Q: How does a binder grip a surface where greasy side chains lie right beside charged ones?

A: It has to cover the hydrophobic patch while leaving nearby charges with water or a polar partner. That is the problem on this target, a DUF5655 domain-containing protein from Saprospirales, whose helices and strands present leucines, isoleucines and phenylalanines bordered by aspartates. The structures here are computed, not measured, as is every verdict on whether a change strengthens, weakens or preserves binding.

Q: The target sequence is: MCSDRTIDDIFAGKPDNLLLAFDALLTAVMPWEPQTVGAAVHAIVFTNRNAWLVVKPMSKVLDLKFYYDKPLQSPYLHKVGPMYGKKYPHHIRIASEEDLNDDIVDLLRWGFDFGLR

The starting minibinder is: SIQNLHFKAFVAEFQIGRVERIVKRKEKKGKNLKKLKSIKKFLKVFKKVLKIIKRIIDEAEENDDEDFDPKEISKKLKEFIKELKKKAKELLSQ

The predicted pose of the binder on its target:
Amino acid sequence: MCSDRTIDDIFAGKPDNLLLAFDALLTAVMPWEPQTVGAAVHAIVFTNRNAWLVVKPMSKVLDLKFYYDKPLQSPYLHKVGPMYGKKYPHHIRIASEEDLNDDIVDLLRWGFDFGLR
Amino acid sequence: SIQNLHFKAFVAEFQIGRVERIVKRKEKKGKNLKKLKSIKKFLKVFKKVLKIIKRIIDEAEENDDEDFDPKEISKKLKEFIKELKKKAKELLSQ
């Protein structure tokens, strides 16, 4: 995870609600240790032992991708992709700070804990 | 820990960018120009101080400084983030 891109470049041209959604996400996961965060080419990557969360601002939503070794079931999952390297990519999409709720944060915590394995 | 200081520095940088975007949009509308000029001055100062803080964190990490105490830096970063969030909320709420 190395990039010269700034946070501003990644959010360029995106609606303000995505910035608020990202702020809510940062607030929710910031207490979880250990981790760091950095900007990649088109995404923001959160790393503990592994890259556990990849946030990609799109035209109308934030795509939140995390991993787990089983396909989780939840109405908040946009999709669960095919297995890759003994783990499944899970996607959650939020468009505003109000879309982030405790159930989504719980799903993200599973991804965080899996990243520490 | 130093990882958490880097995380807080990232959050502060994000908040500066967010406030700058809101200020630019409000300036195009021509409202509250005096208030916006004042906020831009605060942002300039915050950017300078944040650069210094990031250098201090980087030097402590690079040198494996066992005597480095992150408590004061963490407090300053939390204060920056809190103030920047307040400014963004005030600008958006109108």
């Amino acid at each position: 995870m190395c990039s010269d891109r700034t946070i501003d470049d990644i959010f360029a041209g995106k609606p303000d609600n995505l910035l608020l959604a990202f702020d809510a996400l940062l607030t929710a996961v910031m207490p979880w240790e250990p981790q760091t965060v950095g900007a990649a080419v088109h995404a923001i990557v959160f790393t503990n032992r592994n890259a556990w969360l990849v946030v990609k601002p799109m035209s109308k939503v934030l795509d939140l991708k995390f991993y787990y070794d089983k396909p989780l079931q939840s109405p908040y999952l946009h999709k669960v992709g095919p297995m890759y390297g003994k783990k499944y990519p899970h996607h959650i999409r939020i468009a505003s700070e109000e879309d982030l709720n405790d159930d989504i944060v719980d799903l993200l915590r599973w991804g965080f804990d899996f990243g520490l394995r | 820990s130093i990882q958490n200081l880097h995380f807080k520095a990232f959050v502060a940088e994000f908040q500066i960018g967010r406030v700058e975007r809101i200020v630019k949009r409000k300036e195009k509308k021509g409202k509250n120009l005096k208030k916006l000029k004042s906020i831009k001055k605060f942002l300039k100062v915050f950017k300078k101080v944040l650069k210094i803080i990031k250098r201090i964190i980087d030097e402590a990490e690079e040198n494996d400084d066992e005597d480095f105490d992150p408590k004061e830096i963490s407090k300053k970063l939390k204060e920056f983030i809190k103030e920047l969030k307040k400014k963004a909320k005030e600008l958006l709420s109108q």

How do they meet?

A: Mostly through the binder's first helix, which lays Phe7, Phe10, Val11 and Phe14 on the hydrophobic patch, with polar residues around them. Each round is compared with the baseline, the best design so far.

Q: The first round is K85A. Lys85, on the binder's third helix, forms a salt bridge with the target's Asp23 and a hydrogen bond with Thr27. What happens with alanine?

A: It scores below the baseline. No reliable pose emerges, so the new contacts are unknown, but a methyl group can supply neither polar interaction, which probably explains the loss. Lys85 stays.

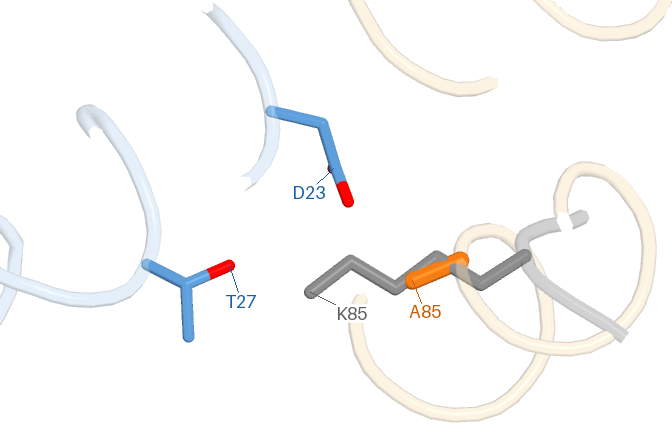
K85A beside Asp23 and Thr27, with the old side chain in gray, the new one in orange and target residues in blue. Throughout, dashed lines are the polar contacts of just the one model drawn; the discussion ignores those that don't recur across predictions.

Q: What about Q3P? Gln3, at the start of the binder's first helix, only grazes the target's Pro34, Gln35 and Thr36.

A: The calculation strongly favors it, and it becomes the baseline. Pro3 rests against Gln35 and makes a backbone hydrogen bond with Thr36. The binder's Asn4 trades its hydrogen bond to the target's Glu33 for bonds to the backbone of Trp32 and Gln35. Proline is well tolerated in a helix's first turn, and its rigidity may help seat this end against the target's loop.

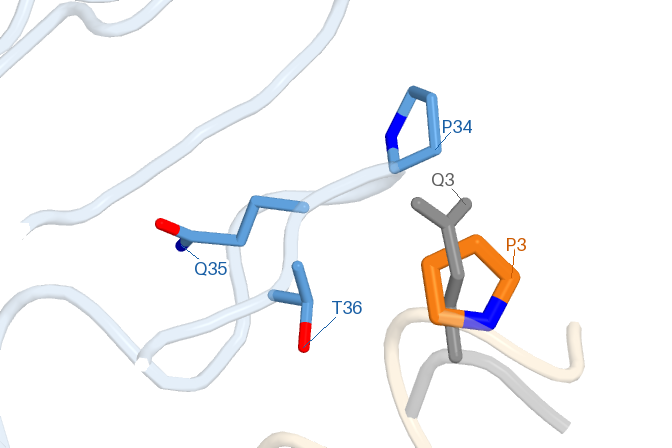
Q3P near the target's Pro34, Gln35 and Thr36.

Q: R25Y replaces a binder arginine that pairs with the target's Asp16. How does tyrosine fare?

A: It is expected to hurt badly. Tyr25 finds no lasting contact, while the binder also loses Pro3's bond to the target's Thr36 and Glu13's packing on Ile7. A neutral ring cannot replace a salt bridge, which may help hold the whole helix in position. Arg25 is kept.

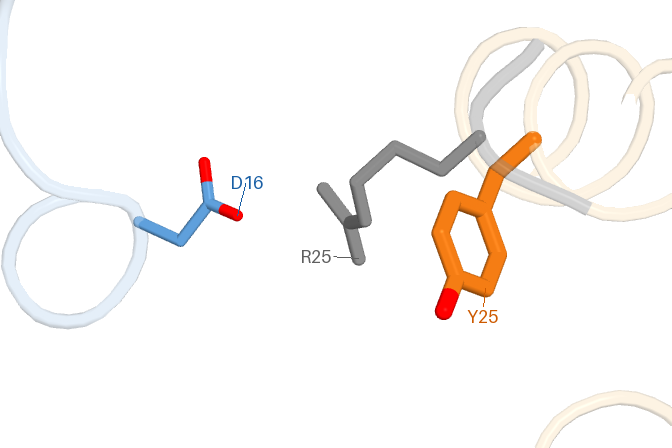
R25Y with the target's Asp16.

Q: The binder's Glu13 lies against the target's Asp4 and Ile7, so two negative charges sit close together. What does E13H do?

A: It scores far below the baseline and is dropped. The histidine variant has no dependable pose to inspect. Removing an apparent repulsion is evidently not enough, and the contacts leave the reason open.

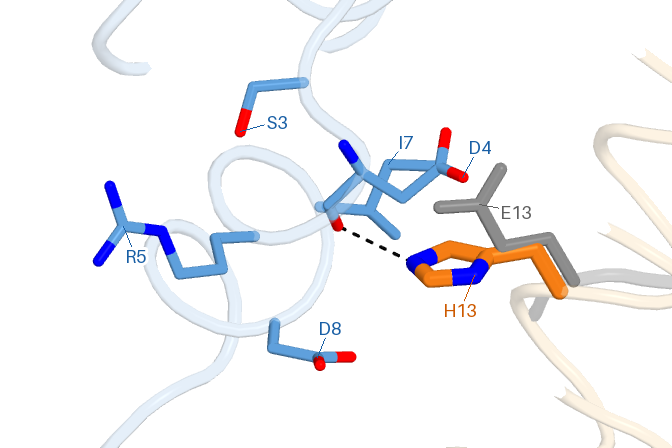
E13H among the target's Ser3, Asp4, Arg5, Ile7 and Asp8.

Q: And E13W, replacing that same glutamate beside the target's Asp4 and Ile7?

A: This is also heavily disfavored. Trp13 touches Asp4 but not Ile7, and the binder loses Asn4's bond to the target's Trp32 and Phe7's contact with Thr36. Since both rings score poorly, the spot may suit a slender, flexible side chain that can lie along Ile7. Glu13 remains.

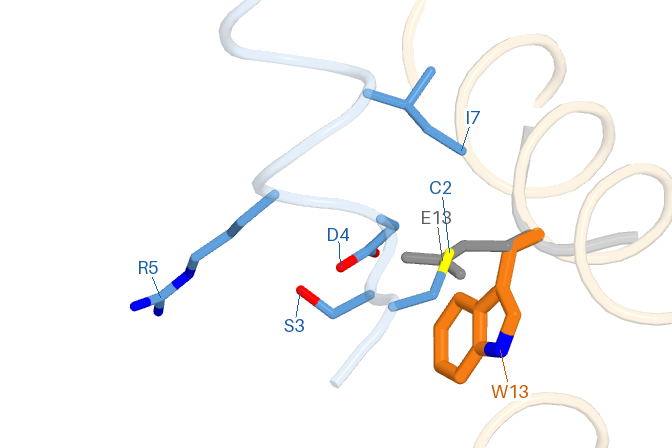
E13W near the target's Cys2, Ser3, Asp4, Arg5 and Ile7.

Q: R18M exchanges the binder's Arg18, which has a salt bridge with the target's Asp23, for methionine. What is the result?

A: It scores above the baseline and is carried forward. Met18 nestles against the target's Leu19, Leu20 and Asp23. Elsewhere, the binder's Lys8, Phe10 and Phe14 pick up the target's Met30, Leu26 and Phe11, respectively, although the backbone hydrogen bonds gained with Pro3 are partly lost. Covering the leucines is plausibly worth more than this salt bridge, especially with the binder's Gln15 and Lys85 available to partner Asp23.

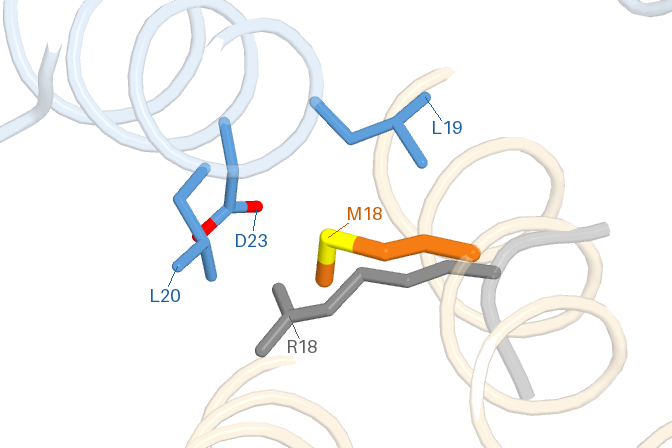
R18M against the target's Leu19, Leu20 and Asp23.

Q: The binder's Phe14 is surrounded by the target's Ile7, Phe11, Leu19, Phe22, Asp23 and Leu26. How does F14W compare?

A: The calculation disfavors it, so Phe14 stays. Trp14 keeps the hydrophobic neighbors but loses Asp23, and the binder's Arg21 swings from the target's Lys14 and Asp16 toward Asp8. The larger ring probably needs some rearrangement to fit a pocket that phenylalanine already fills.

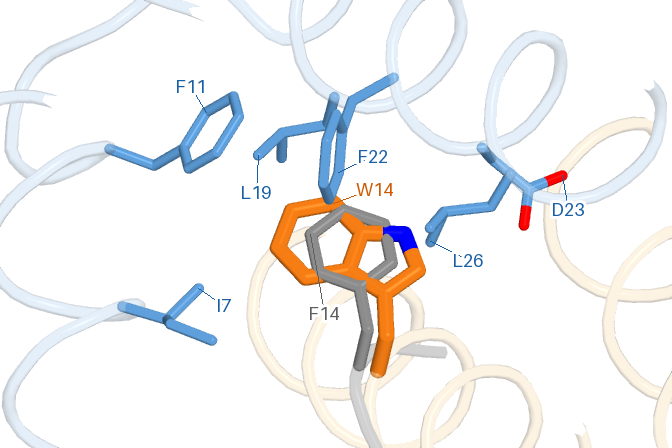
F14W amid the target's Ile7, Phe11, Leu19, Phe22, Asp23 and Leu26.

Q: What about F14Y, adding a hydroxyl to the phenylalanine in that pocket?

A: It scores about level with the baseline, which is unchanged. Tyr14 retains most of the packing and hydrogen-bonds to the backbone of the target's Leu19, while the binder's Arg21 loses its salt bridge with Asp16. The ring is the same size, and the new bond may just repay the cost of burying a hydroxyl.

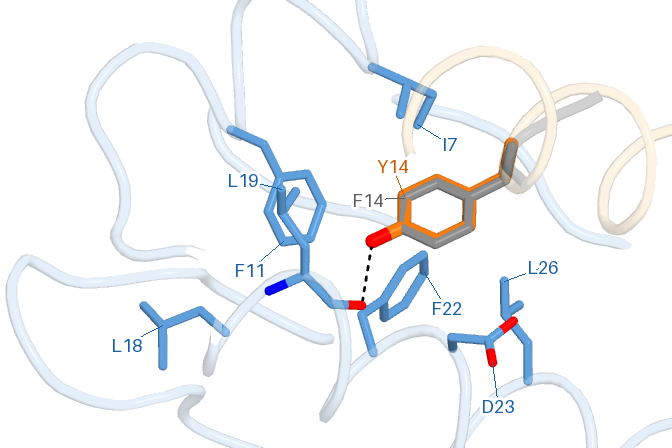
F14Y with the target's Ile7, Phe11, Leu18, Leu19, Phe22, Asp23 and Leu26.

Q: F10Y makes the same swap at the binder's Phe10, which presses on the target's Ile7, Phe22, Leu26 and Val37. What is predicted?

A: Here tyrosine is expected to hurt, and Phe10 is retained. Tyr10 holds on to Ile7, Leu26 and Val37 but loses Phe22. Its hydroxyl finds no partner on the target, so it likely carries a cost with nothing to offset it.

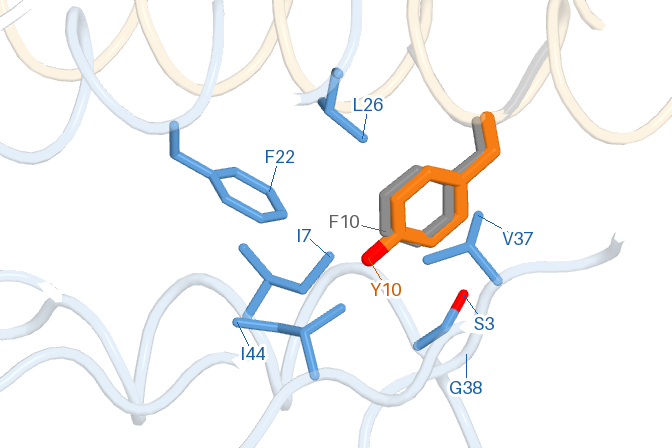
F10Y near the target's Ser3, Ile7, Phe22, Leu26, Val37, Gly38 and Ile44.

Q: The binder's Gln15 leans on the target's Asp23 and hydrogen-bonds to it. What comes of Q15R?

A: The change is favored and joins the baseline. Arg15 forms a salt bridge with Asp23 and a hydrogen bond with the target's Thr27, its broad, charged tip apparently serving both at once. The binder's Phe10 also gains the target's Gly38 and Ile44, though Met18 lets go of Leu20. Alongside R18M, this suggests that it matters which position supplies an arginine to Asp23.

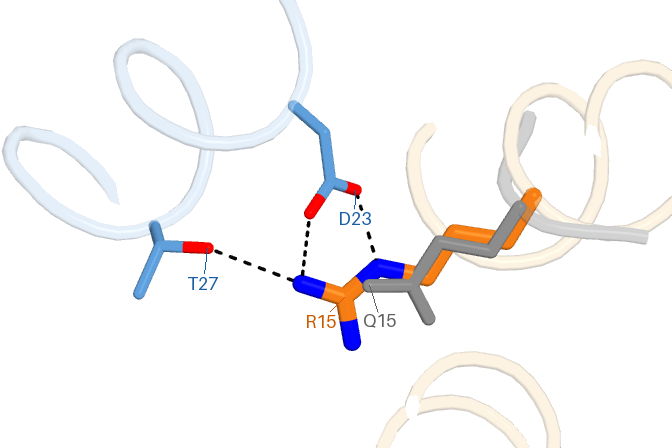
Q15R facing the target's Asp23 and Thr27.

Q: G17L adds a side chain where the binder's Gly17 merely brushes the target's Asp8. Does it matter?

A: The calculation is essentially indifferent, and Gly17 stays. Leu17 does contact the target's Ile7 and Asp8, but covering a charged group with a greasy one may cancel what the extra packing offers.

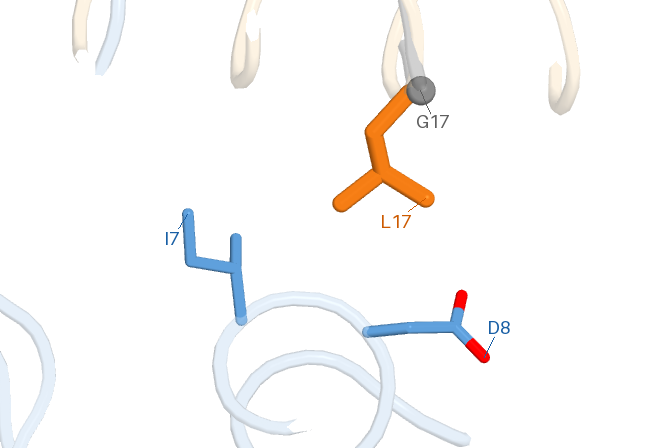
G17L beside the target's Ile7 and Asp8.

Q: R15K keeps the positive charge where the binder's Arg15 engages the target's Asp23 and Thr27. How does lysine do?

A: It scores far below arginine and is set aside. Lys15 still makes the salt bridge but misses Thr27, and the binder's Phe10 loses the target's Gly38 and Ile44, while Glu13 loses Ile7. Charge alone seems insufficient, perhaps because lysine's compact tip cannot span both partners.

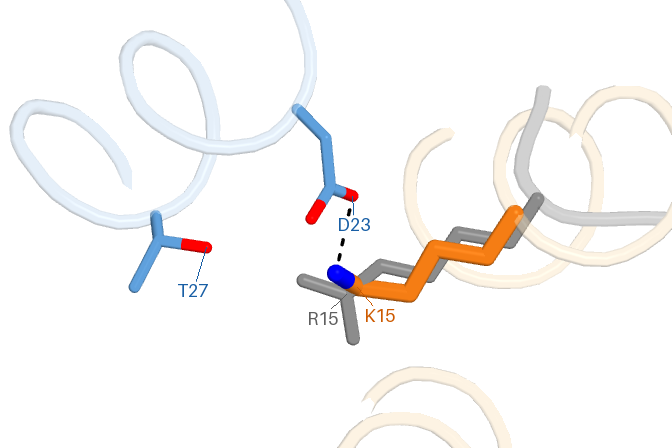
R15K with the target's Asp23 and Thr27.

Q: In this baseline, the binder's Phe10 touches the target's Ile7, Phe22, Leu26, Val37, Gly38 and Ile44. What does F10W do?

A: It is disfavored, leaving Phe10 in place. Trp10 keeps all of these except Gly38, and the binder's Glu13 slips off the target's Ile7. Taken with the tyrosine result, this points to a snug, nonpolar space with little use for a larger or more polar ring.

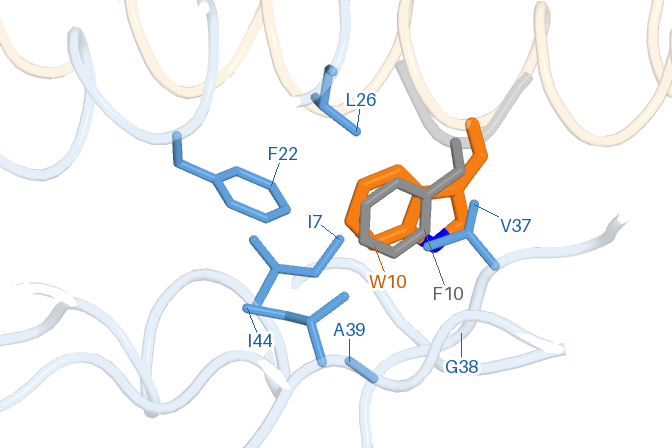
F10W among the target's Ile7, Phe22, Leu26, Val37, Gly38, Ala39 and Ile44.

Q: F14I puts a branched aliphatic side chain in place of the binder's Phe14, in the pocket lined by the target's Ile7, Phe11, Leu19, Phe22, Asp23 and Leu26. What follows?

A: Predicted binding drops sharply, so Phe14 is kept. Ile14 reaches only Ile7, Phe22 and Leu26, and the binder's Phe10 and Glu13 each give up some packing. Isoleucine is hydrophobic, but probably too short to fill the space as the flat ring of phenylalanine or tyrosine does.

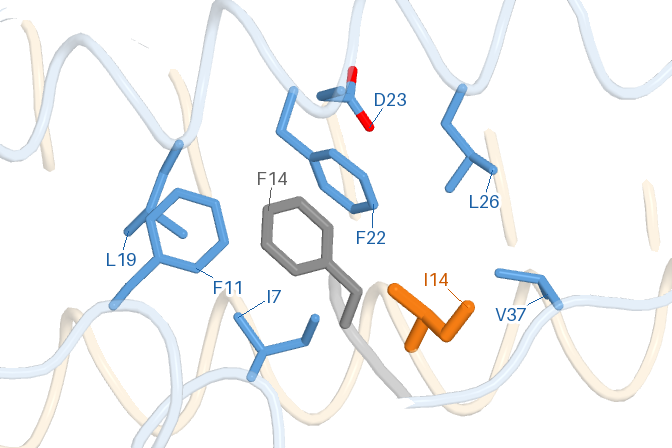
F14I near the target's Ile7, Phe11, Leu19, Phe22, Asp23, Leu26 and Val37.

Q: What about D67Q? Asp67 is in a binder loop and has no persistent contact with the target.

A: It scores much like the baseline and is not adopted. Gln67 makes no lasting contact either, consistent with a position away from the interface.

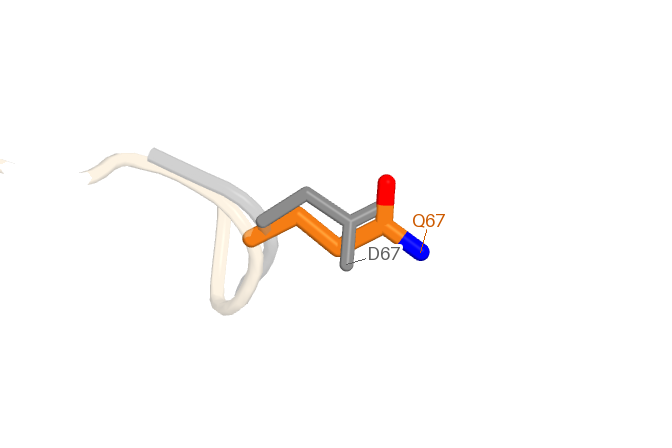
D67Q, with no target residue close enough to be drawn.

Q: The binder's Arg21 hydrogen-bonds to the backbone of the target's Phe11 and Lys14 and rests on Leu19. How does R21A fare?

A: It is expected to make little difference, and the baseline keeps Arg21. Ala21 only skims Leu19, and the hydrogen bonds are gone. The contacts do not explain this tolerance, though bonds at an exposed edge may be worth little more than the bonds to water they replace.

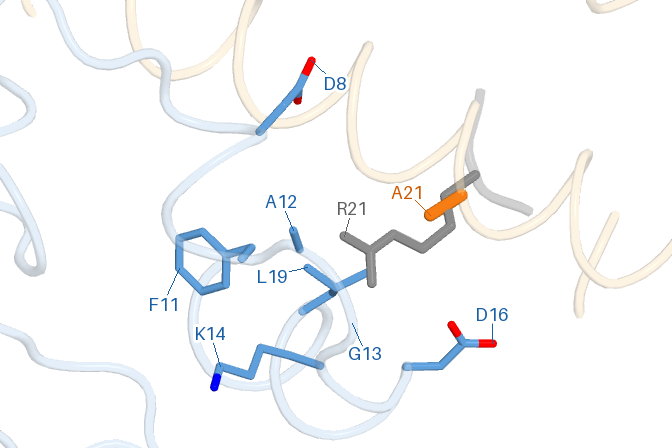
R21A near the target's Asp8, Phe11, Ala12, Gly13, Lys14, Asp16 and Leu19.

Q: R15H puts histidine where the binder's Arg15 links the target's Asp23 and Thr27. What is the verdict?

A: The calculation strongly disfavors it. His15 touches Asp23 and hydrogen-bonds to it, but has no salt bridge and no bond to Thr27, which the binder's Lys85 takes up instead. Shorter and mostly neutral, histidine seems unable to do either of arginine's jobs fully. Arg15 stays.

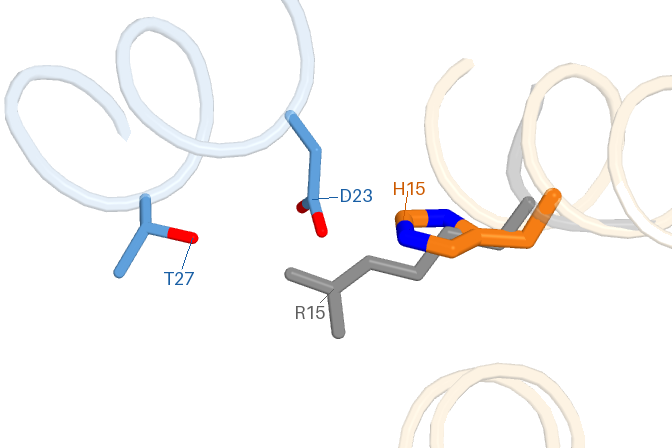
R15H beside the target's Asp23 and Thr27.

Q: Which design comes out best overall?

A: The one carrying Q3P, R18M and Q15R, which scores far above the start and has a confidently predicted interface. Its sequence is: SIPNLHFKAFVAEFRIGMVERIVKRKEKKGKNLKKLKSIKKFLKVFKKVLKIIKRIIDEAEENDDEDFDPKEISKKLKEFIKELKKKAKELLSQ

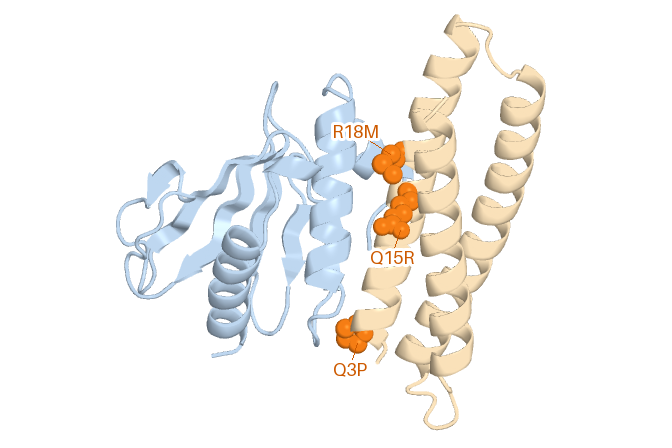
The whole final complex, with the target in pale blue, the binder in pale orange and side chains that differ from the start as orange spheres.

Q: So what does this target want from a binder?

A: The predictions favor a helix that lays Phe7, Phe10, Val11 and Phe14 across the hydrophobic patch around the target's Phe22 and Leu26. Binder position 10 prefers phenylalanine, while position 14 accepts phenylalanine or tyrosine. Methionine suits position 18, over the target's Leu19. Proline is favored at position 3, although its early contacts do not persist in the final model.

At the polar border, the calculation favors the binder's Arg15 spanning the target's Asp23 and Thr27, Lys85 also pairing with Asp23, and Arg25 pairing with Asp16. Binder positions 17, 21 and 67 appear tolerant of the changes tried.

It disfavors tryptophan at binder positions 10 and 14, tyrosine at 10, isoleucine at 14, lysine or histidine at 15, histidine or tryptophan in place of Glu13, and giving up the salt bridges at 25 and 85.